Reading nanobody mutants against a minor capsid protein

The target is a minor capsid protein from Bacillaceae, or possibly one domain of it: MIRSIPLSLLVHEVTYEEYLENERYGETYAQPVTIKKVRMEPVLSQQQRTSATVREQSMDRYILFFDMTHSEPKVQFKEKSKVTFNGQTYTVSKVSEVYAFSTIPHHIEVMLA

The starting nanobody, numbered sequentially along its chain: EVQLVESGGGLVQPGGSLRLSCAASGFYIGLRTAIGWVRRAPGKGEELVARLSLLFDATSYADSVKGRFTISADISKNTAYLQMNSLRVEDTAVYYCAKGKSSYPDPDDDFEYWGQGTLVTVSS

In silico complex, binder last:
């Protein structure tokens, strides 16, 4: 049996601002929404070896896990939107719906840059 | 660099217990991680003992260890564990911690990183 992401791992809150494209005024964003019971996990990126100090390059990107059972409110994530976590703002680069044995997603993975 | 370091092996009598630890570095144990324990006994091939997928809250065990062994992970310590109870002589092997290529079902779901192993000897 495939179960939802354990609630004990969904300990984070983020602020989400949906990207709104406006040809006349450029990029704009919807009012912030606080999303609760999500999981933010860092992901180490592969590094180009161009200097002696690899740690000076951006080492951390995040994946936001939104569980369709526990996370709230339900949000349809959109690329180019902003996610703020612990005072740092990231841009949504990819949204992946992950299905188990249902026609609705088990959870959503949001890649942040 | 990715590293997995096993510890907690040793000599134990039949019926005894051991807890193996697998400390990870170079990556985070998290929802996209599958961790497995694989053992190799002298003169035998590899046996997948246990596998954990945190994303699906799913565990699997070899029939030979069901009910005696428990796989777990502590994300805050970046460490996976294998609790081995009611040990038998047949459990004698080198135990390896391994990181799966993905956390999802895959017909060719192999492990991509391996530890160096820890020896468990069960004898009178």
């Amino acid at each position: 049996m495939i179960r939802s992401i354990p609630l004990s791992l969904l300990v984070h809150e983020v602020t989400y601002e949906e990207y709104l494209e406006n040809e006349r005024y450029g990029e704009t964003y919807a009012q912030p929404v606080t999303i609760k019971k999500v999981r933010m996990e860092p992901v180490l990126s592969q590094q180009q070896r161009t200097s002696a100090t690899v740690r000076e390059q951006s080492m951390d990107r995040y994946i936001l896990f939104f569980d369709m059972t526990h996370s709230e409110p339900k949000v349809q994530f959109k690329e180019k939107s902003k996610v703020t976590f612990n005072g740092q703002t990231y841009t949504v680069s990819k949204v992946s719906e992950v299905y188990a044995f249902s026609t609705i997603p088990h959870h959503i993975e949001v890649m942040l840059a | 660099e990715v590293q997995l370091v096993e510890s907690g092996g040793g000599l134990v009598q039949p019926g005894g217990s051991l807890r193996l630890s697998c400390a990870a570095s170079g990556f985070y144990i998290g929802l996209r991680t599958a961790i497995g324990w694989v053992r190799r006994a002298p003169g035998k091939g590899e046996e997948l003992v246990a596998r954990l997928s945190l994303l699906f809250d799913a565990t699997s065990y070899a029939d030979s260890v069901k009910g005696r062994f428990t796989i777990s992970a502590d994300i805050s310590k970046n460490t996976a564990y294998l609790q081995m109870n009611s040990l038998r002589v047949e459990d004698t092997a080198v135990y390896y911690c391994a990181k799966g290529k993905s956390s999802y079902p895959d017909p060719d779901d192999d492990f991509e990183y391996w530890g160096q192993g820890t020896l468990v000897t069960v004898s009178s």

Every structure and every effect on binding described here is a computer prediction, not a measurement.

1. Problem: Would p.Asp57Tyr make the binder better? Solution: Probably not; it looks worse. Asp57, in the binder's CDR2 loop, forms a salt bridge with target Arg3 and rests against target Pro6. Tyrosine replaces that small acid with a large neutral ring. Losing the charge pair may hurt, but the mutant cannot be placed reliably on the target. The starting sequence remains the working design.

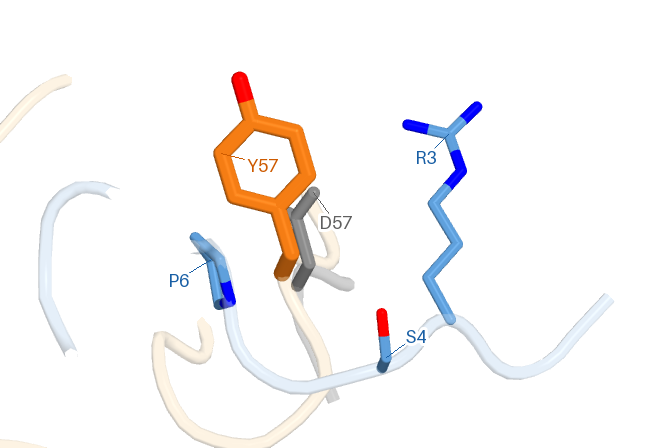
The p.Asp57Tyr site, with the old side chain in gray, the new one in orange and target Arg3, Ser4 and Pro6 in blue. Throughout, dashed lines are the polar contacts of just the one model drawn; only those that persist from model to model count as bonds in the text.

2. Problem: If we swap in p.Phe56Pro and p.Asp57Tyr, does the binder hold on any differently? Solution: Yes, it is predicted to lose hold. Binder Phe56 lies against target Ile2 and His106. Proline removes its aromatic ring and constrains the CDR2 backbone. No dependable bound structure emerges, and because Tyr57 is already unfavorable alone, proline's share is unknown.

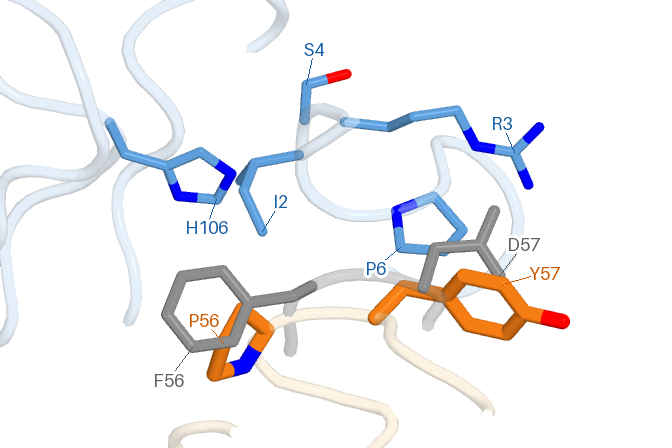
Mutations p.Phe56Pro and p.Asp57Tyr, laid onto the working design's pose, with target Ile2, Arg3, Pro6 and His106.

3. Problem: What do p.Gly26Phe, p.Arg32Phe and p.Phe56Asn mean for target engagement? Solution: Probably weaker engagement. In the binder's CDR1, Gly26 only grazes target Leu44, while Arg32 lies against target Ile63 and Phe65 and pairs with target Glu109. The mutant gives up both that charge and the ring at binder position 56. Its placement is uncertain, and no single mutation can be blamed.

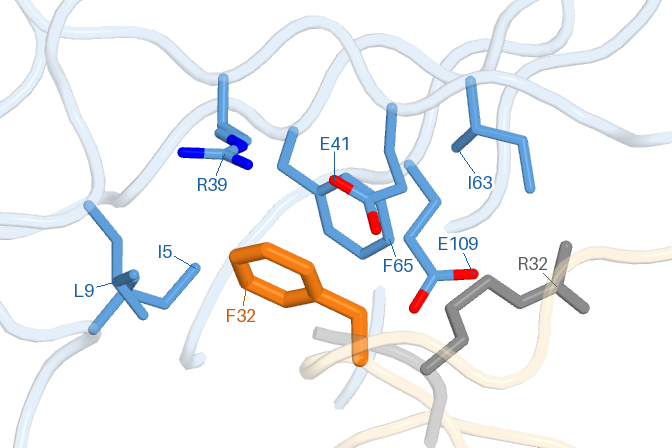
The p.Arg32Phe site, with target residues including Ile63, Phe65 and Glu109.

4. Problem: Would p.Leu55Ile with p.Phe56Tyr make the binder better? Solution: Probably, yes, and by a wide margin. Binder Ile55 meets the same target residues as leucine: Ile5, Phe65 and His107. Binder Tyr56 keeps the contacts with target Ile2 and His106 and adds a main-chain-to-main-chain hydrogen bond with target Arg3. The backbone of binder Asp57 also gains a bond to that arginine. Together, the mutations may seat CDR2 more snugly along the target's N-terminal loop. Both enter the working design.

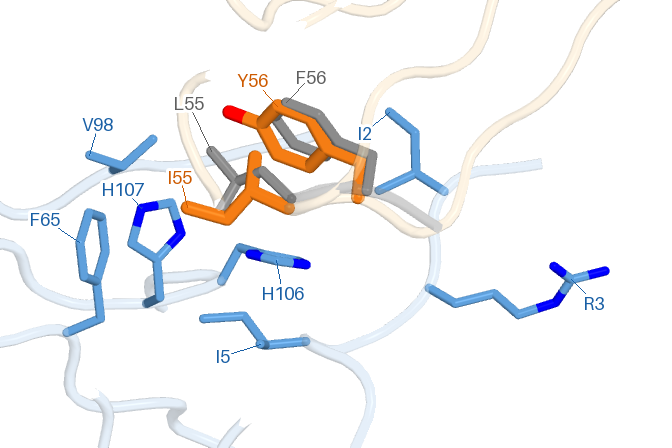
Mutations p.Leu55Ile and p.Phe56Tyr among target Ile2, Arg3, Ile5, Phe65, His106 and His107.

5. Problem: If we swap in p.Tyr56Gln and p.Asp57Arg, does the binder's hold change? Solution: Yes, it is expected to loosen greatly. Glutamine removes the ring that covers target Ile2 and His106, and arginine puts a positive charge where binder Asp57 pairs with target Arg3. Lost packing and charge repulsion are both plausible, though there is no trustworthy bound model in which to check them.

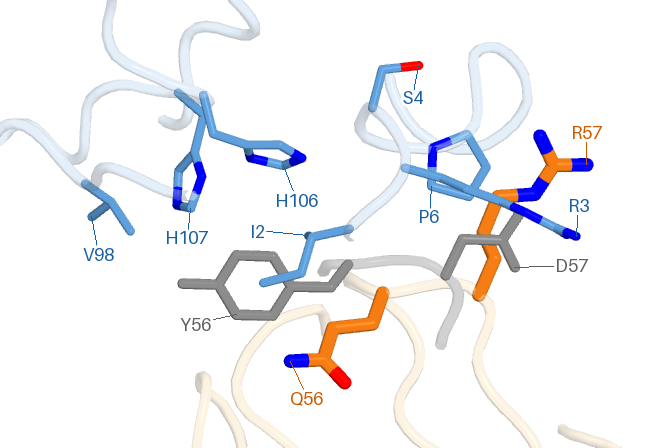
Mutations p.Tyr56Gln and p.Asp57Arg, with target Ile2, Arg3, Pro6 and His106.

6. Problem: What follows from p.Ser103Arg for target engagement? Solution: Probably weaker engagement. Ser103, in the binder's CDR3, has no lasting contact, whereas arginine forms a salt bridge with target Glu109. However, binder Arg32 loses its own bridge to that glutamate, binder Asp57 loses its backbone bond to target Arg3, and binder Pro105 leaves target Ile2. In this setting, the new charge pair apparently does not pay for the rearrangement around it.

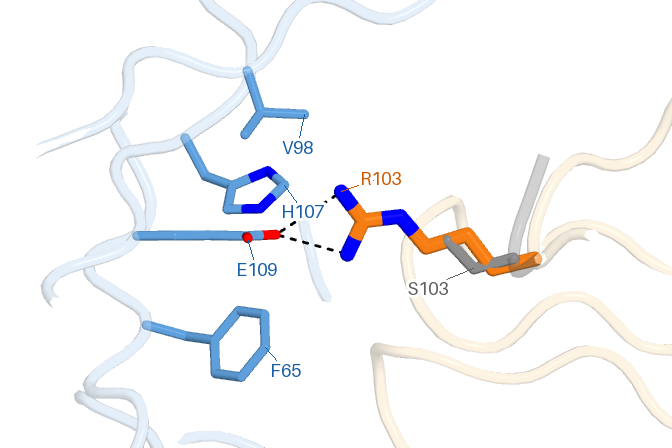
The p.Ser103Arg site, with target Phe65, Val98, His107 and Glu109.

7. Problem: Would p.Tyr28Thr with p.Asp57Glu improve the binder? Solution: Probably not; it looks much worse. Binder Tyr28 in CDR1 leans on target Leu44, which the smaller threonine scarcely reaches. Binder Glu57 still lies against target Arg3 and Pro6, but without aspartate's salt bridge or backbone hydrogen bond. Keeping a charge does not guarantee keeping its interactions, although either mutation could account for the decline.

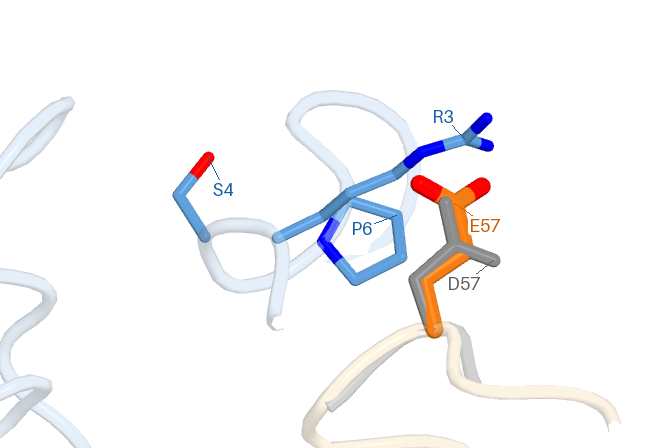
The p.Asp57Glu site, with target Arg3, Ser4 and Pro6.

8. Problem: With p.Arg32Leu and p.Asp57Glu, does the binder hold the target any differently? Solution: Yes, its predicted hold weakens. Binder Leu32 touches target Phe65 and Glu109, but it misses target Ile63 and offers the acid no polar partner. Binder Glu57 does form a salt bridge with target Arg3 this time, though the backbone bond is again absent. The costs of the two mutations cannot be separated.

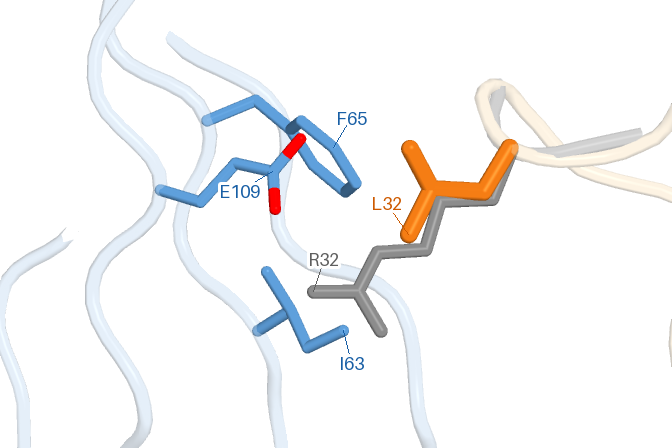
The p.Arg32Leu site, with target Ile63, Phe65 and Glu109.

9. Problem: How do p.Leu31Tyr and p.Tyr113Gln affect target engagement? Solution: Probably far weaker engagement. Binder Leu31 in CDR1 nestles among target Ile5, Leu9, Arg39, Glu41 and Phe65, and its backbone hydrogen-bonds to that glutamate. Binder Tyr113 in CDR3 makes no consistent contact. Crowding at position 31 is the natural suspect, but the mutant has no reliable placement, and this pair alone cannot settle the cause.

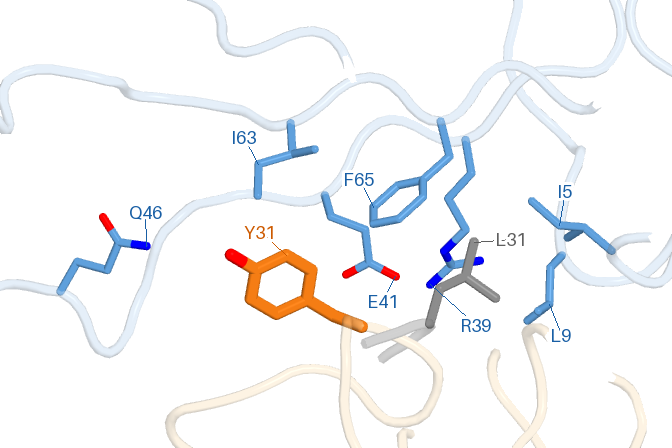
The p.Leu31Tyr site, with target Ile5, Leu9, Arg39, Glu41 and Phe65.

10. Problem: Would p.Arg32Asn make the binder better? Solution: Probably not; it looks about unchanged. Binder Asn32 stays against target Phe65 and replaces the salt bridge to target Glu109 with a hydrogen bond. Contact with target Ile63 goes, as does the backbone bond from binder Asp57 to target Arg3. A neutral polar partner for the glutamate therefore seems sufficient. The working design keeps Arg32.

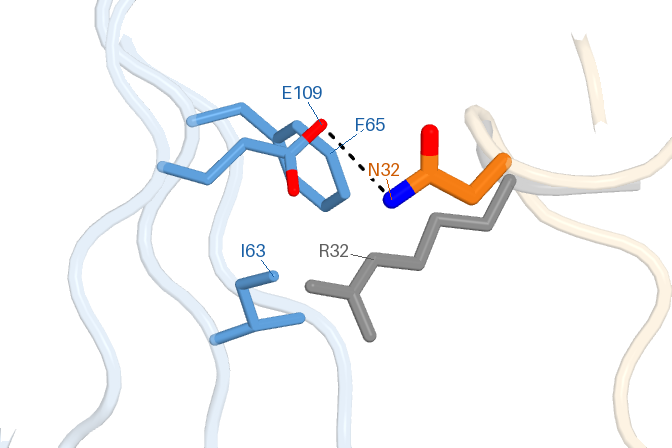
The p.Arg32Asn site, with target Ile63, Phe65 and Glu109.

11. Problem: If we swap in p.Gly30Ala, does the binder hold on any differently? Solution: Yes, it is predicted to hold on better. Either residue at this CDR1 position only brushes target Glu41, and binder Arg32 loses contact with target Ile63, so the contacts do not explain the gain. Alanine allows fewer backbone shapes than glycine and may steady the loop. Ala30 joins the working design.

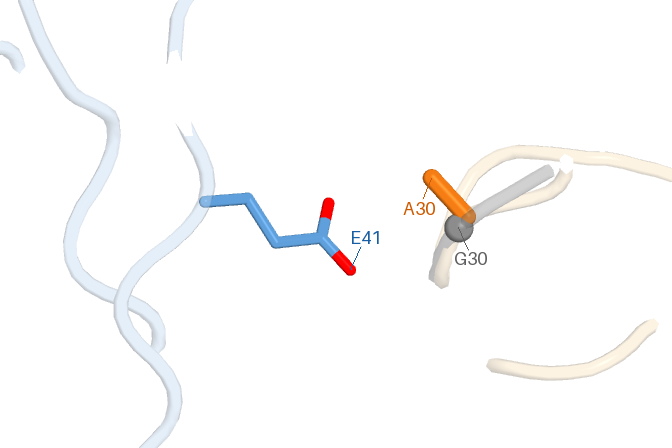
The p.Gly30Ala site beside target Glu41.

12. Problem: What does p.Leu31Tyr alone do to target engagement? Solution: Probably far weaker engagement. Again no credible bound arrangement appears, and now there is no second mutation to share the blame. The target pocket formed by Ile5, Leu9, Arg39, Glu41 and Phe65 accommodates leucine, and likely lacks room for a longer, rigid ring with a polar tip.

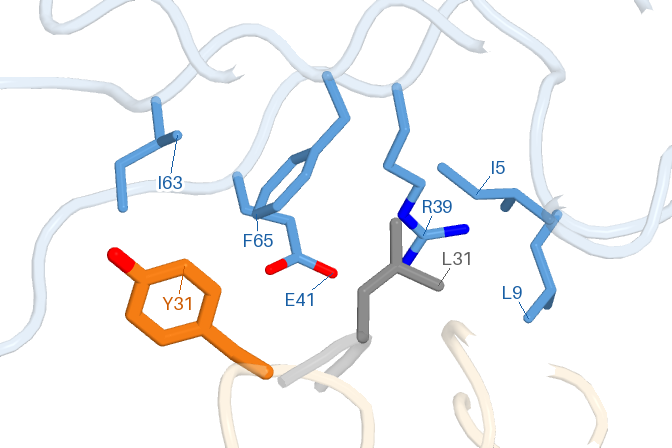
Mutation p.Leu31Tyr, laid onto the working design's pose, with target Ile5, Leu9, Arg39, Glu41 and Phe65.

13. Problem: Would p.Arg32Lys with p.Asp57Arg improve the binder? Solution: Probably not; it looks much worse. Lysine keeps the charge that binder Arg32 presents to target Glu109. Binder Asp57 simply rests against target Arg3 and Pro6 in the current model, but reversing its charge could still repel that arginine. This remains an inference, since two residues change and the mutant's position on the target is unresolved.

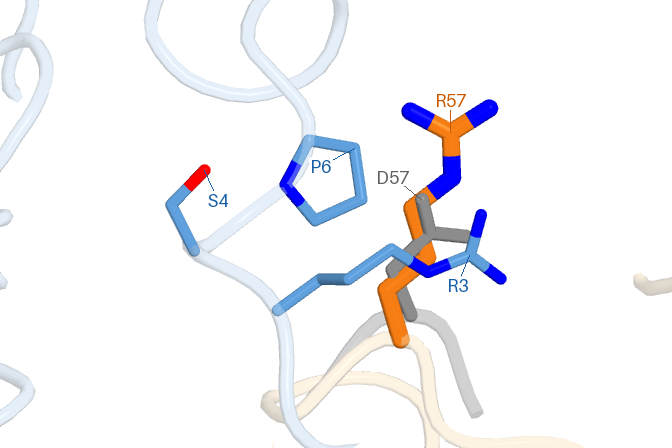
The p.Asp57Arg site, with target Arg3, Ser4 and Pro6.

14. Problem: If we swap in p.Ile55Tyr, does the binder's hold change? Solution: Yes, its computed hold falls sharply. Binder Ile55 fits between target Ile5, Phe65 and His107, where a compact hydrocarbon suits the aliphatic and ring surfaces. Tyrosine may be too bulky for the space, although no convincing complex is available to show a clash.

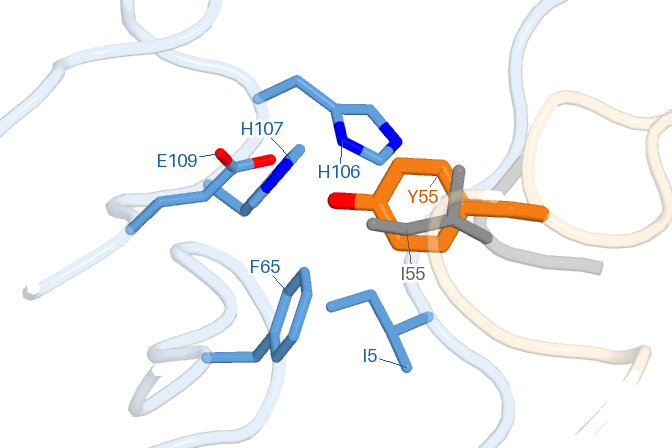
The p.Ile55Tyr site, with target Ile5, Phe65, His106, His107 and Glu109.

15. Problem: What do p.Ala30Arg, p.Leu54Ile and p.Ser103Arg mean for target engagement? Solution: Probably stronger engagement. Binder Arg30 lies along target Glu41 and Pro42, adding contact and bringing positive charge near an acid. Binder Ile54 in CDR2 skims target Pro6, as leucine does, and also target Leu9. Binder Arg103 pairs with target Glu109, and binder Pro105 again leaves target Ile2. Unlike in mutant 6, though, binder Arg32 keeps its salt bridge. No mutation can claim the gain alone, and all three enter the working design.

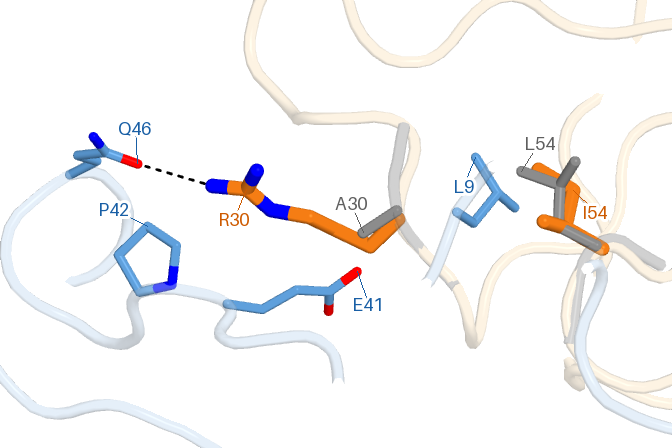
Mutations p.Ala30Arg and p.Leu54Ile, with target Leu9, Glu41, Pro42 and Gln46.

16. Problem: Would p.Ile55Leu make the binder better? Solution: Probably not; it looks far worse. Leucine meets the same target residues, Ile5, Phe65 and His107, and binder Pro105 even regains target Ile2, so the contacts leave the drop unexplained. Isoleucine branches closer to the backbone and may fit more exactly. This reversal suggests that Ile55 contributes to the gain in mutant 4.

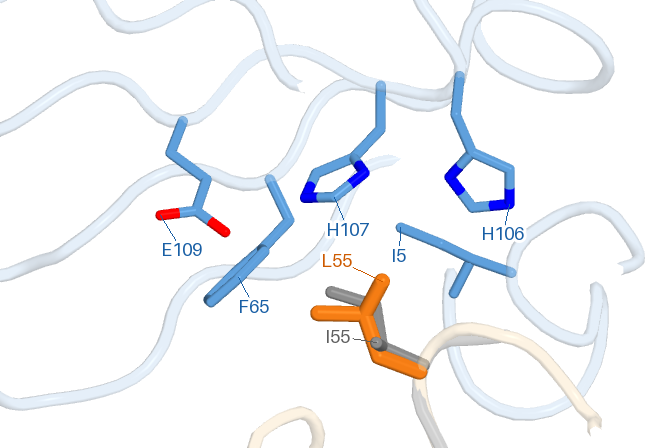
The p.Ile55Leu site, with target Ile5, Phe65, His106, His107 and Glu109.

17. Problem: With p.Ile55Pro, does the binder hold the target any differently? Solution: Yes, it is predicted to lose much of its hold. Proline leaves target Phe65 and makes only glancing contact with target Arg3, Ser4, Ile5, His106 and His107, so it probably underfills the site. Binder Arg30 also comes close to the like charge of target Arg39. Binder Arg32 regains target Ile63 and binder Tyr56 hydrogen-bonds to the backbone of target Tyr99, but these gains evidently do not compensate.

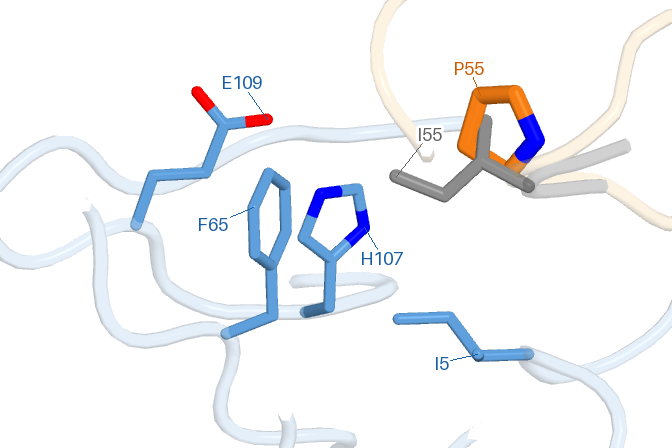
The p.Ile55Pro site, with target Ile5, Phe65, His107 and Glu109.

18. Problem: How do p.Arg30Trp and p.Arg32Glu affect target engagement? Solution: Probably far weaker engagement. The binder shifts, and its Trp30 settles against target Leu9, Arg39, Glu41 and Phe65, hydrogen-bonding to the glutamate, while binder Leu31 loses target Ile5, Leu9 and Arg39. Binder Glu32 keeps no stable contact, perhaps because target Glu109 repels it. Binder Tyr28 picks up target Glu41 and the Pro42 backbone, and binder Tyr104 reaches target Val98, but these seem poor substitutes for the original CDR1 fit. Neither mutation is kept.

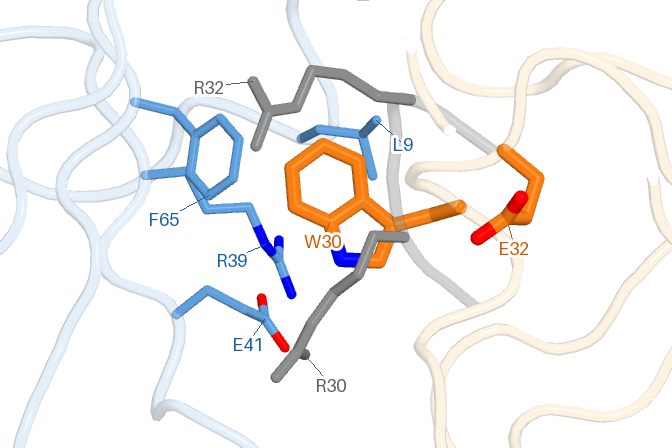
Mutations p.Arg30Trp and p.Arg32Glu, with the old binder laid onto the new pose beside target Leu9, Arg39, Glu41 and Phe65.

The best design overall is mutant 15, which is predicted to bind far better than the start and has a confidently modelled interface. Relative to the start, it carries p.Gly30Arg, p.Leu54Ile, p.Leu55Ile, p.Phe56Tyr and p.Ser103Arg.

Its sequence: EVQLVESGGGLVQPGGSLRLSCAASGFYIRLRTAIGWVRRAPGKGEELVARLSIIYDATSYADSVKGRFTISADISKNTAYLQMNSLRVEDTAVYYCAKGKSRYPDPDDDFEYWGQGTLVTVSS

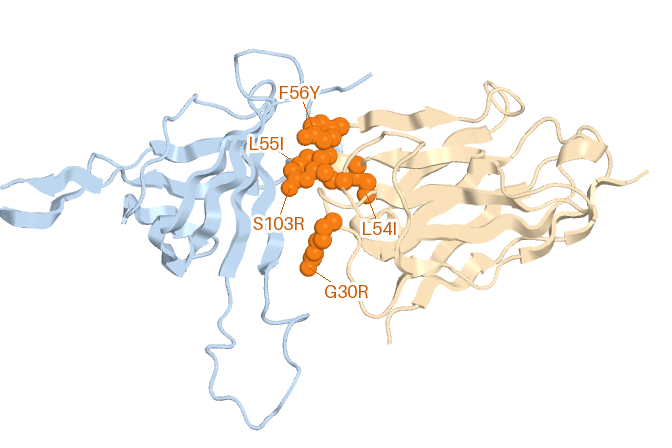
The whole final complex, with the target in pale blue, the binder in pale orange and side chains that differ from the start as orange spheres.

The predictions favor a binder that covers target Ile5 and Phe65 with two aliphatic side chains, leucine at 31 and specifically isoleucine at 55. Beside them, they favor an aromatic residue at binder position 56 against target Ile2 and His106, and aspartate at 57 next to target Arg3, with the backbones of both bonded to that arginine. The binder's framework Ile75 adds contact with target Leu9.

Target Glu109 appears to want a polar partner at binder position 32, where arginine and asparagine do about equally well. Binder Arg30 near target Glu41 and binder Arg103 near target Glu109 are supported only as a set with binder Ile54, since Arg103 alone is unfavorable in an earlier design.

On the binder, the predictions argue against tyrosine at 31, 55 or 57, and against leucine or proline at 55. Less directly, because the evidence comes from combined mutations, they also disfavor removing the ring at 56, lengthening the acid at 57, and placing like charges face to face through Arg57 or Glu32.